Biochemist: How does a nanobody hold on to a helical surface where leucines, valine and small alanines lie among charged side chains? That is the problem posed by this site on the YjbR protein from Asticcacaulis.

The target sequence is: MVDSALVHELVAVLPGAINDSTPERLIFSVRGRGFAWTFMQRDTPKQKRWPNRDVLAVSCPLDHKELLIEAAPDIFFDDAHYRGYPAVLVRLPAISADELANLLARAHAMQLNKPLKPKRPRQ

The starting nanobody is: QVQLVETGGGLVQAGGSLRLSCAASGNISNAFILGWYRQAPGKQRELVAAILGPDGTSYADSVQGRFTISRDNAKNAVYLQMNSLTPEDTAVYFCNARSISPRNRRSVEEYWGQGTQVTVSS

This is the structural model for those sequences.
């Protein structure tokens, strides 16, 4: 069973990863781009969002997200706020440690390899 | 336990190529990070190239476009193709792997090879 402590250990070994997590919310980024964070759930339109510690949002290309959800809907799912957004929702109690490690490493690489901002002006 | 062994190092002229191999005694297909590091005399060890998850890669700026990291899960091996070598690439090159501990499925284990020398002459 995967919990937030394992998520912290997996992210700690990813090059350049920044941990801005609080006790209630996981927040991970690389080069200023988020790649994994606690899902802020809303059960009805009028309720405040709450941090669902059993669900991790993980950056993911949209075509891969659709494949993951189709292949293993007991692990991977989507939310109305995430429709069309390149992140998949992951049920931590359902995913294996090895699969989560690979998913996090892939998400980290996705954000690490995005094109950089334009270089500083020439002098 | 995983043991990593680097091969393919040696002496090469500037502009030349080498291919480093890293053979593993244990299964590295479950490693979620595989990497090559290097350390030149008097310098800190630095990351050269990494495979991040199943297909992500990262390269140091100094080797981008010249070096290619790859893996072969069937042969349980990691490779570094090094092209357009310069004397600044002279270093001991180390293979590295990180995976979930087989004894404790809640911790990460890290494995290093002993290193292989690459010397690039002008």
């Amino acid at each position: 069973m995967v919990d937030s402590a394992l998520v912290h250990e997996l992210v700690a070994v990813l090059p350049g990863a920044i941990n801005d997590s609080t006790p209630e919310r996981l927040i991970f980024s690389v080069r200023g781009r988020g790649f994994a964070w606690t899902f802020m759930q809303r059960d009805t339109p009028k309720q405040k969002r709450w941090p669902n510690r059993d669900v991790l949002a993980v950056s993911c290309p949209l075509d891969h997200k659709e494949l993951l959800i189709e292949a293993a809907p007991d692990i991977f799912f989507d939310d109305a706020h995430y429709r069309g957004y390149p992140a998949v929702l992951v049920r931590l109690p359902a995913i294996s440690a090895d699969e989560l490690a690979n998913l996090l490493a892939r998400a980290h690489a996705m954000q690490l390899n995005k094109p950089l901002k334009p270089k500083r002006p020439r002098q | 336990q995983v043991q990593l062994v680097e091969t393919g190092g040696g002496l090469v002229q500037a502009g030349g190529s080498l291919r480093l191999s890293c053979a593993a005694s244990g299964n590295i297909s479950n490693a979620f990070i595989l990497g090559w590091y290097r350390q030149a005399p008097g310098k800190q060890r630095e990351l050269v190239a990494a495979i991040l998850g199943p297909d992500g890669t990262s390269y140091a700026d100094s080797v981008q476009g010249r070096f290619t990291i790859s893996r072969d899960n069937a042969k349980n091996a990691v490779y570094l193709q090094m092209n357009s070598l310069t004397p600044e690439d002279t270093a001991v090159y180390f293979c590295n792997a990180r995976s979930i501990s087989p004894r404790n499925r809640r911790s990460v284990e890290e494995y290093w090879g002993q290193g292989t020398q690459v010397t690039v002459s002008s």

Structural biologist: All the structures and effects on binding here come from computational prediction, not from experiment. Numbering runs sequentially along each chain, with no antibody scheme.

At the start, the binder's CDR1 covers hydrophobic ground: F32 lies against target L10, V13, A101 and N102, and I33 against target V13 and L14. CDR2 follows the target helix from N102 to N113. Binder D55, R105 and R106 form salt bridges with target R106, D98 and D3, respectively. Each candidate is compared with the template, meaning the best design so far.

Biochemist: What does G56L do in CDR2?

Structural biologist: It is predicted to destabilize the complex severely. The glycine only grazes target A109, and with leucine there is no reliable bound arrangement to inspect. The loop may need glycine's flexibility or small size in this template, but that is an inference.

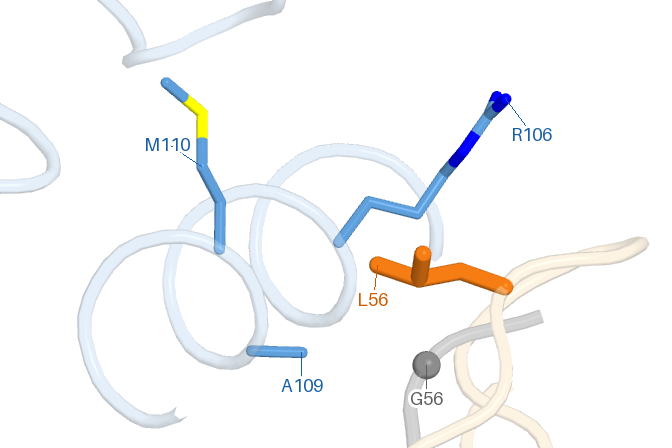
G56L is shown with the old residue in gray, the new one in orange, and target R106, A109 and M110 in blue. Here and below, any dashes link polar atoms that lie close in one sampled model; the text follows the consensus of the predictions, so the two can differ.

Biochemist: And L52W, in the same loop?

Structural biologist: That candidate ranks far worse. L52 rests on target A105 and A109, whereas the tryptophan version cannot be placed with confidence. Alanines let a partner come close to a helix, so there is plausibly too little room for an indole ring.

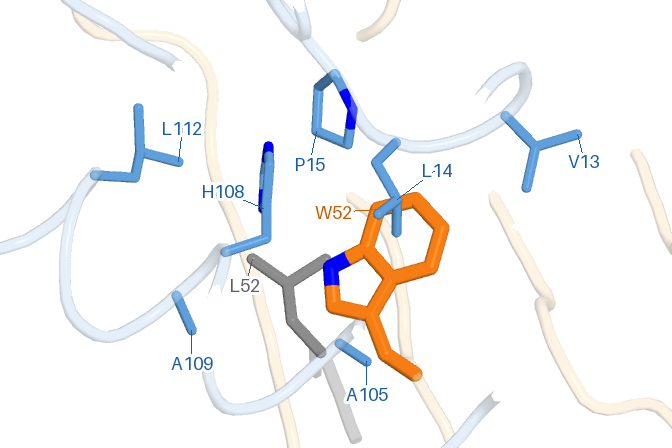
L52W is shown with nearby target residues, including L14, A105, H108 and A109.

Biochemist: What about N30D in CDR1?

Structural biologist: It is expected to hurt a great deal. N30 has no consistent contact with the target, and the mutant has no dependable docking, so contacts don't explain the result. Repulsion between the new carboxylate and target D98 is one possibility.

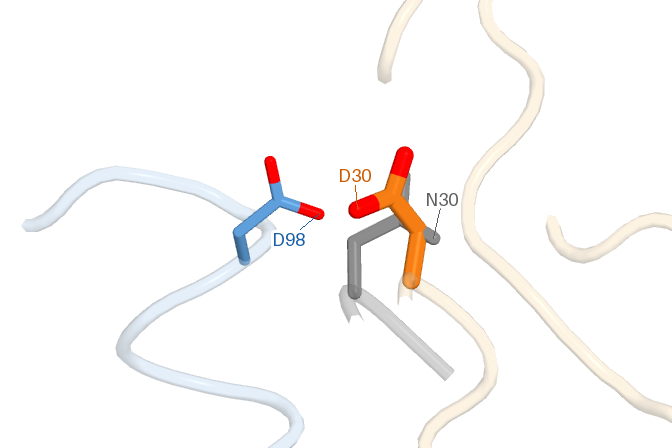
N30D is shown with target D98.

Biochemist: How does G53L fare in CDR2?

Structural biologist: It gives a much poorer predicted binder. G53 just brushes target N102 and A105, and with leucine the binder's placement becomes uncertain. I suspect the backbone passes too near the helix to admit a large side chain.

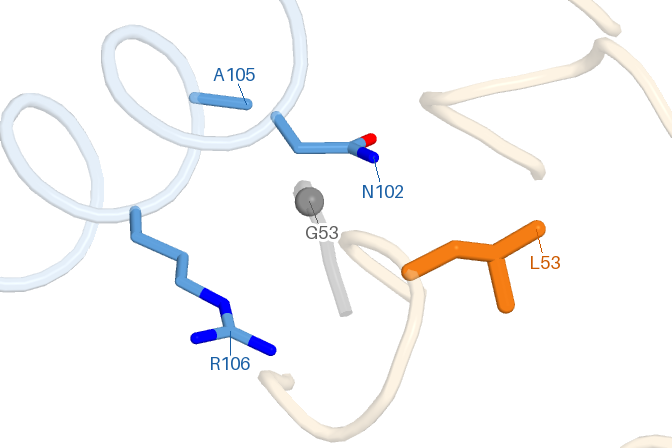
G53L is shown with target N102, A105 and R106.

Biochemist: What happens with V108I in CDR3?

Structural biologist: This mutation is predicted to stabilize the complex, and the candidate becomes the template. Valine scarcely reaches target E9, L10 and V13, while isoleucine settles against all three. One extra carbon seems to close a gap while preserving the branched, hydrophobic character.

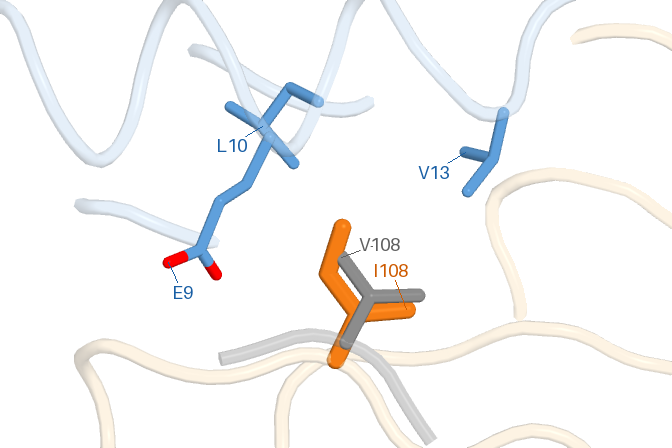
V108I is shown with target E9, L10 and V13.

Biochemist: With I108 in place, what does L52Q do?

Structural biologist: It ranks far worse. In this template L52 leans on target A109, and glutamine leaves no trustworthy model of the complex. Its amide would probably give up water without finding hydrogen bond partners on that nonpolar patch.

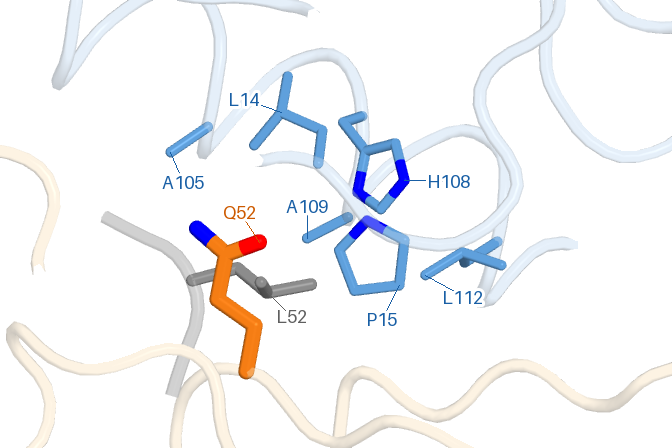
L52Q is shown among target residues including A105, H108, A109 and L112.

Biochemist: And G56L on this template?

Structural biologist: It is expected to hurt, so glycine stays. In place of a faint touch on target A109, leucine lies against target R106, A109 and M110. Binder S58 also gains a hydrogen bond to target N113, but binder P54 loses its contact with target R106. The loop may shift to fit the leucine, at a cost the added contacts don't repay.

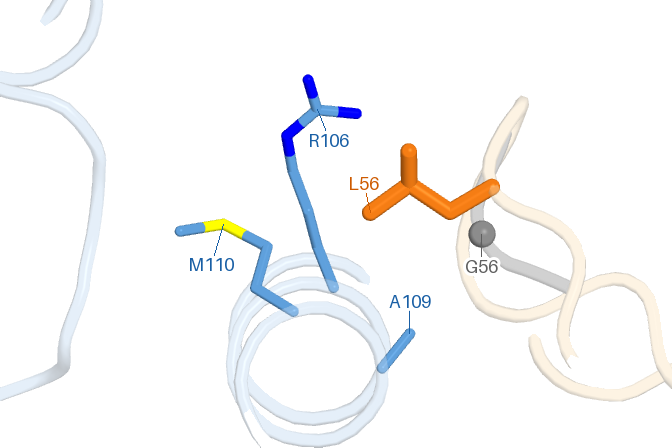
G56L is shown beside target R106, A109 and M110.

Biochemist: What about swapping leucine for its isomer, with L52I?

Structural biologist: That is a poorer predicted binder. Isoleucine meets target A105 as well as the A109 that leucine covers, yet binder F32 loses contact with target N102. Branching closer to the backbone could nudge the neighboring loop, which suggests that shape matters here along with hydrophobicity.

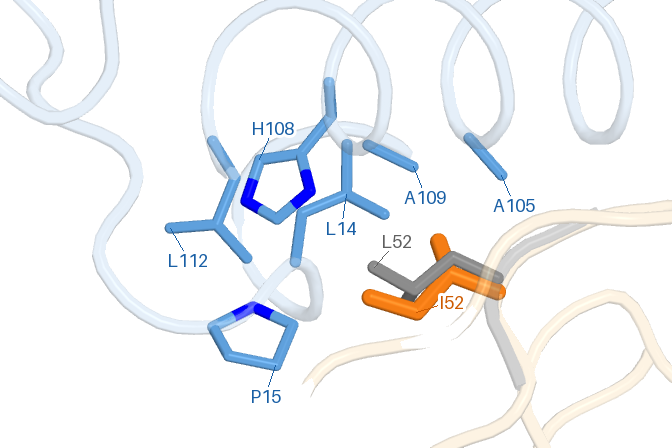
L52I is shown among target residues including L14, A105 and A109.

Biochemist: How does G56F compare with the template?

Structural biologist: It is predicted to destabilize the complex greatly. Glycine's light contact with target A109 gives way to a model too uncertain to interpret. A rigid aromatic ring may be harder to accommodate here than leucine.

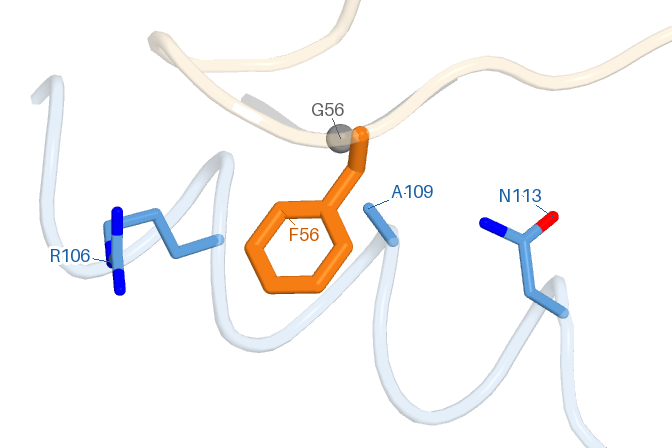
G56F is shown with target R106, A109 and N113.

Biochemist: And D55G, next door?

Structural biologist: That is expected to hurt badly. D55 pairs with target R106, and the glycine candidate finds no convincing position on the target. Losing the salt bridge is a likely cause, though a second glycine beside G56 could also loosen CDR2.

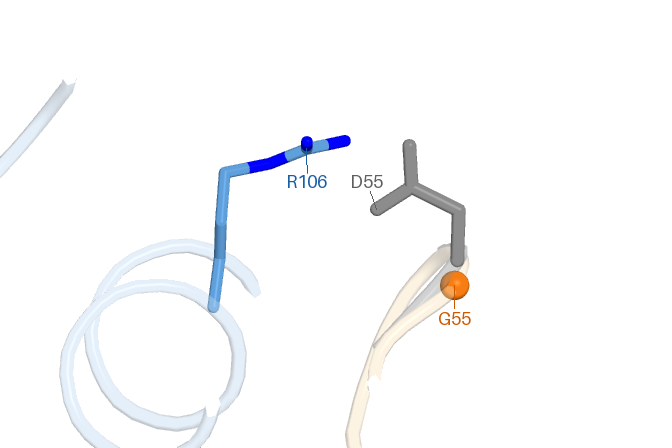
D55G is shown with target R106.

Biochemist: What does R98H do in CDR3?

Structural biologist: It ranks better and joins V108I in the template. Histidine sits against target V13, just as arginine does. Elsewhere, binder P54 gains contact with target N102, while binder I108 loses contact with target V13. That exchange doesn't clearly explain the gain, though a compact, mostly neutral ring may suit a valine neighbor better than a long cation.

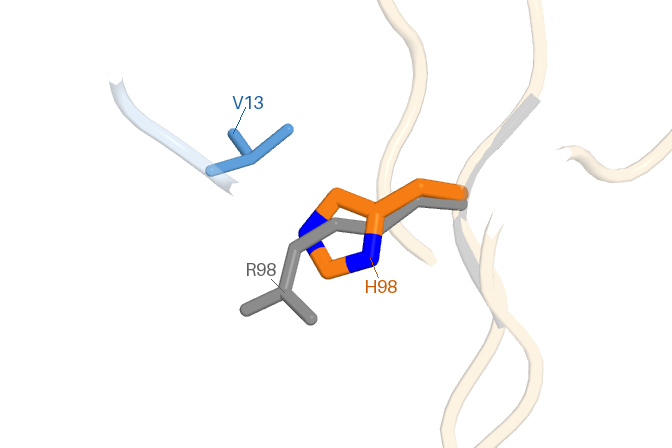
R98H is shown with target V13.

Biochemist: What about A31R in CDR1?

Structural biologist: The result is a far poorer predicted binder. Alanine only skims target N102, and no credible complex emerges with arginine. Target D98 might look like a charge partner, but the added bulk may crowd the interface beside binder F32.

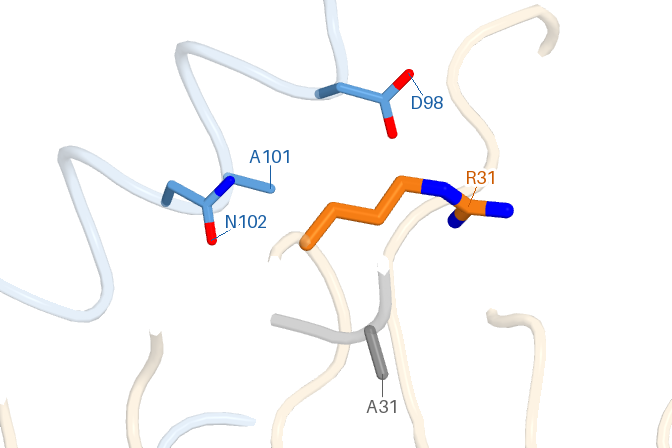
A31R is laid onto the template's pose, with target D98, A101 and N102.

Biochemist: How does R105K fare in CDR3?

Structural biologist: It is expected to help, and it is carried into the template. Arginine forms a salt bridge with target D98, whereas lysine makes only glancing contact with target A97. The contacts don't account for the improvement, but they suggest that this salt bridge is dispensable.

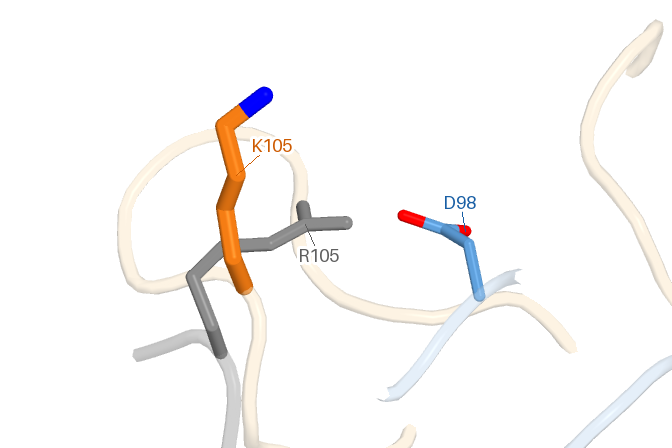
R105K is shown with target D98.

Biochemist: And P54Y in CDR2?

Structural biologist: It ranks about the same, so the template keeps proline. Proline contacts target N102 and R106, and tyrosine retains only N102. Meanwhile, binder D61 gains a salt bridge with target R31, and binder R106 comes to rest on target L6. Those gains may offset the local loss.

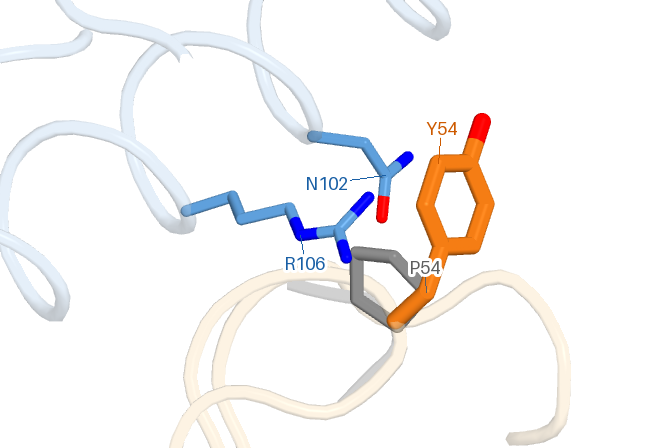
P54Y is shown with target N102 and R106.

Biochemist: What does G56L do with H98 and K105 present?

Structural biologist: Predicted binding is essentially unchanged, and glycine is retained. Leucine presses against target R106 and A109, where glycine hardly reaches A109, and binder S58 again gains its hydrogen bond to target N113. This time no contact is lost elsewhere, which may explain the tolerance. The cost of this mutation appears to depend on the rest of the binder.

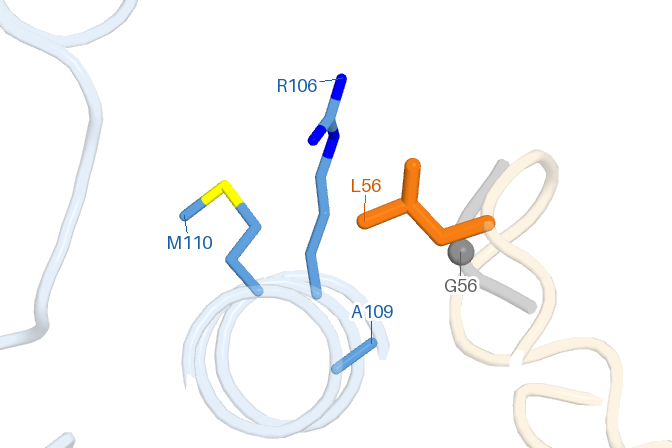
G56L is shown near target R106, A109 and M110.

Biochemist: Which design comes out best overall?

Structural biologist: The one carrying V108I, R98H and R105K, all in CDR3. It ranks far better than the starting nanobody, and its interface is predicted with confidence.

Its sequence is: QVQLVETGGGLVQAGGSLRLSCAASGNISNAFILGWYRQAPGKQRELVAAILGPDGTSYADSVQGRFTISRDNAKNAVYLQMNSLTPEDTAVYFCNAHSISPRNKRSIEEYWGQGTQVTVSS

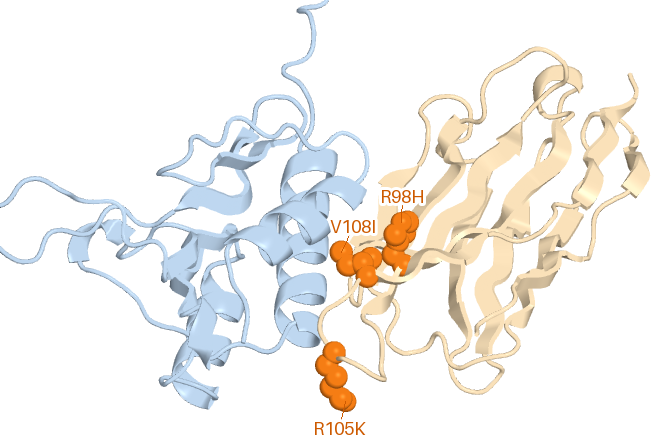
The whole final complex is shown with the target in pale blue, the binder in pale orange, and binder H98, K105 and I108 as orange spheres.

Biochemist: So what does this target want from a binder?

Structural biologist: The predictions favor a closely fitted hydrophobic center. Binder F32 and I33 cover the patch around target L10, V13 and L14, framework L47 meets target P15, and binder I100 lies on target A97, D98 and A101. Polar links run from binder T57 to target N113, and from binder R106 to target M1 and D3. No candidate varies these positions, so their roles rest on modelled contacts alone.

In CDR3, the favored choices are isoleucine at 108 to reach target E9 and L10, histidine at 98 against target V13, and lysine over arginine at 105. In CDR2, they are leucine at 52 over target A105 and A109, aspartate at 55 facing target R106, and glycine at 53 and 56, while position 54 accepts proline or tyrosine.

The predictions argue against tryptophan, glutamine or isoleucine at binder position 52, aspartate at 30, arginine at 31, and bulk at 53 or 56, where leucine at 56 is neutral at best. They favor modest adjustments in CDR3 that preserve the close fit of CDR2, even over mutations that add contacts.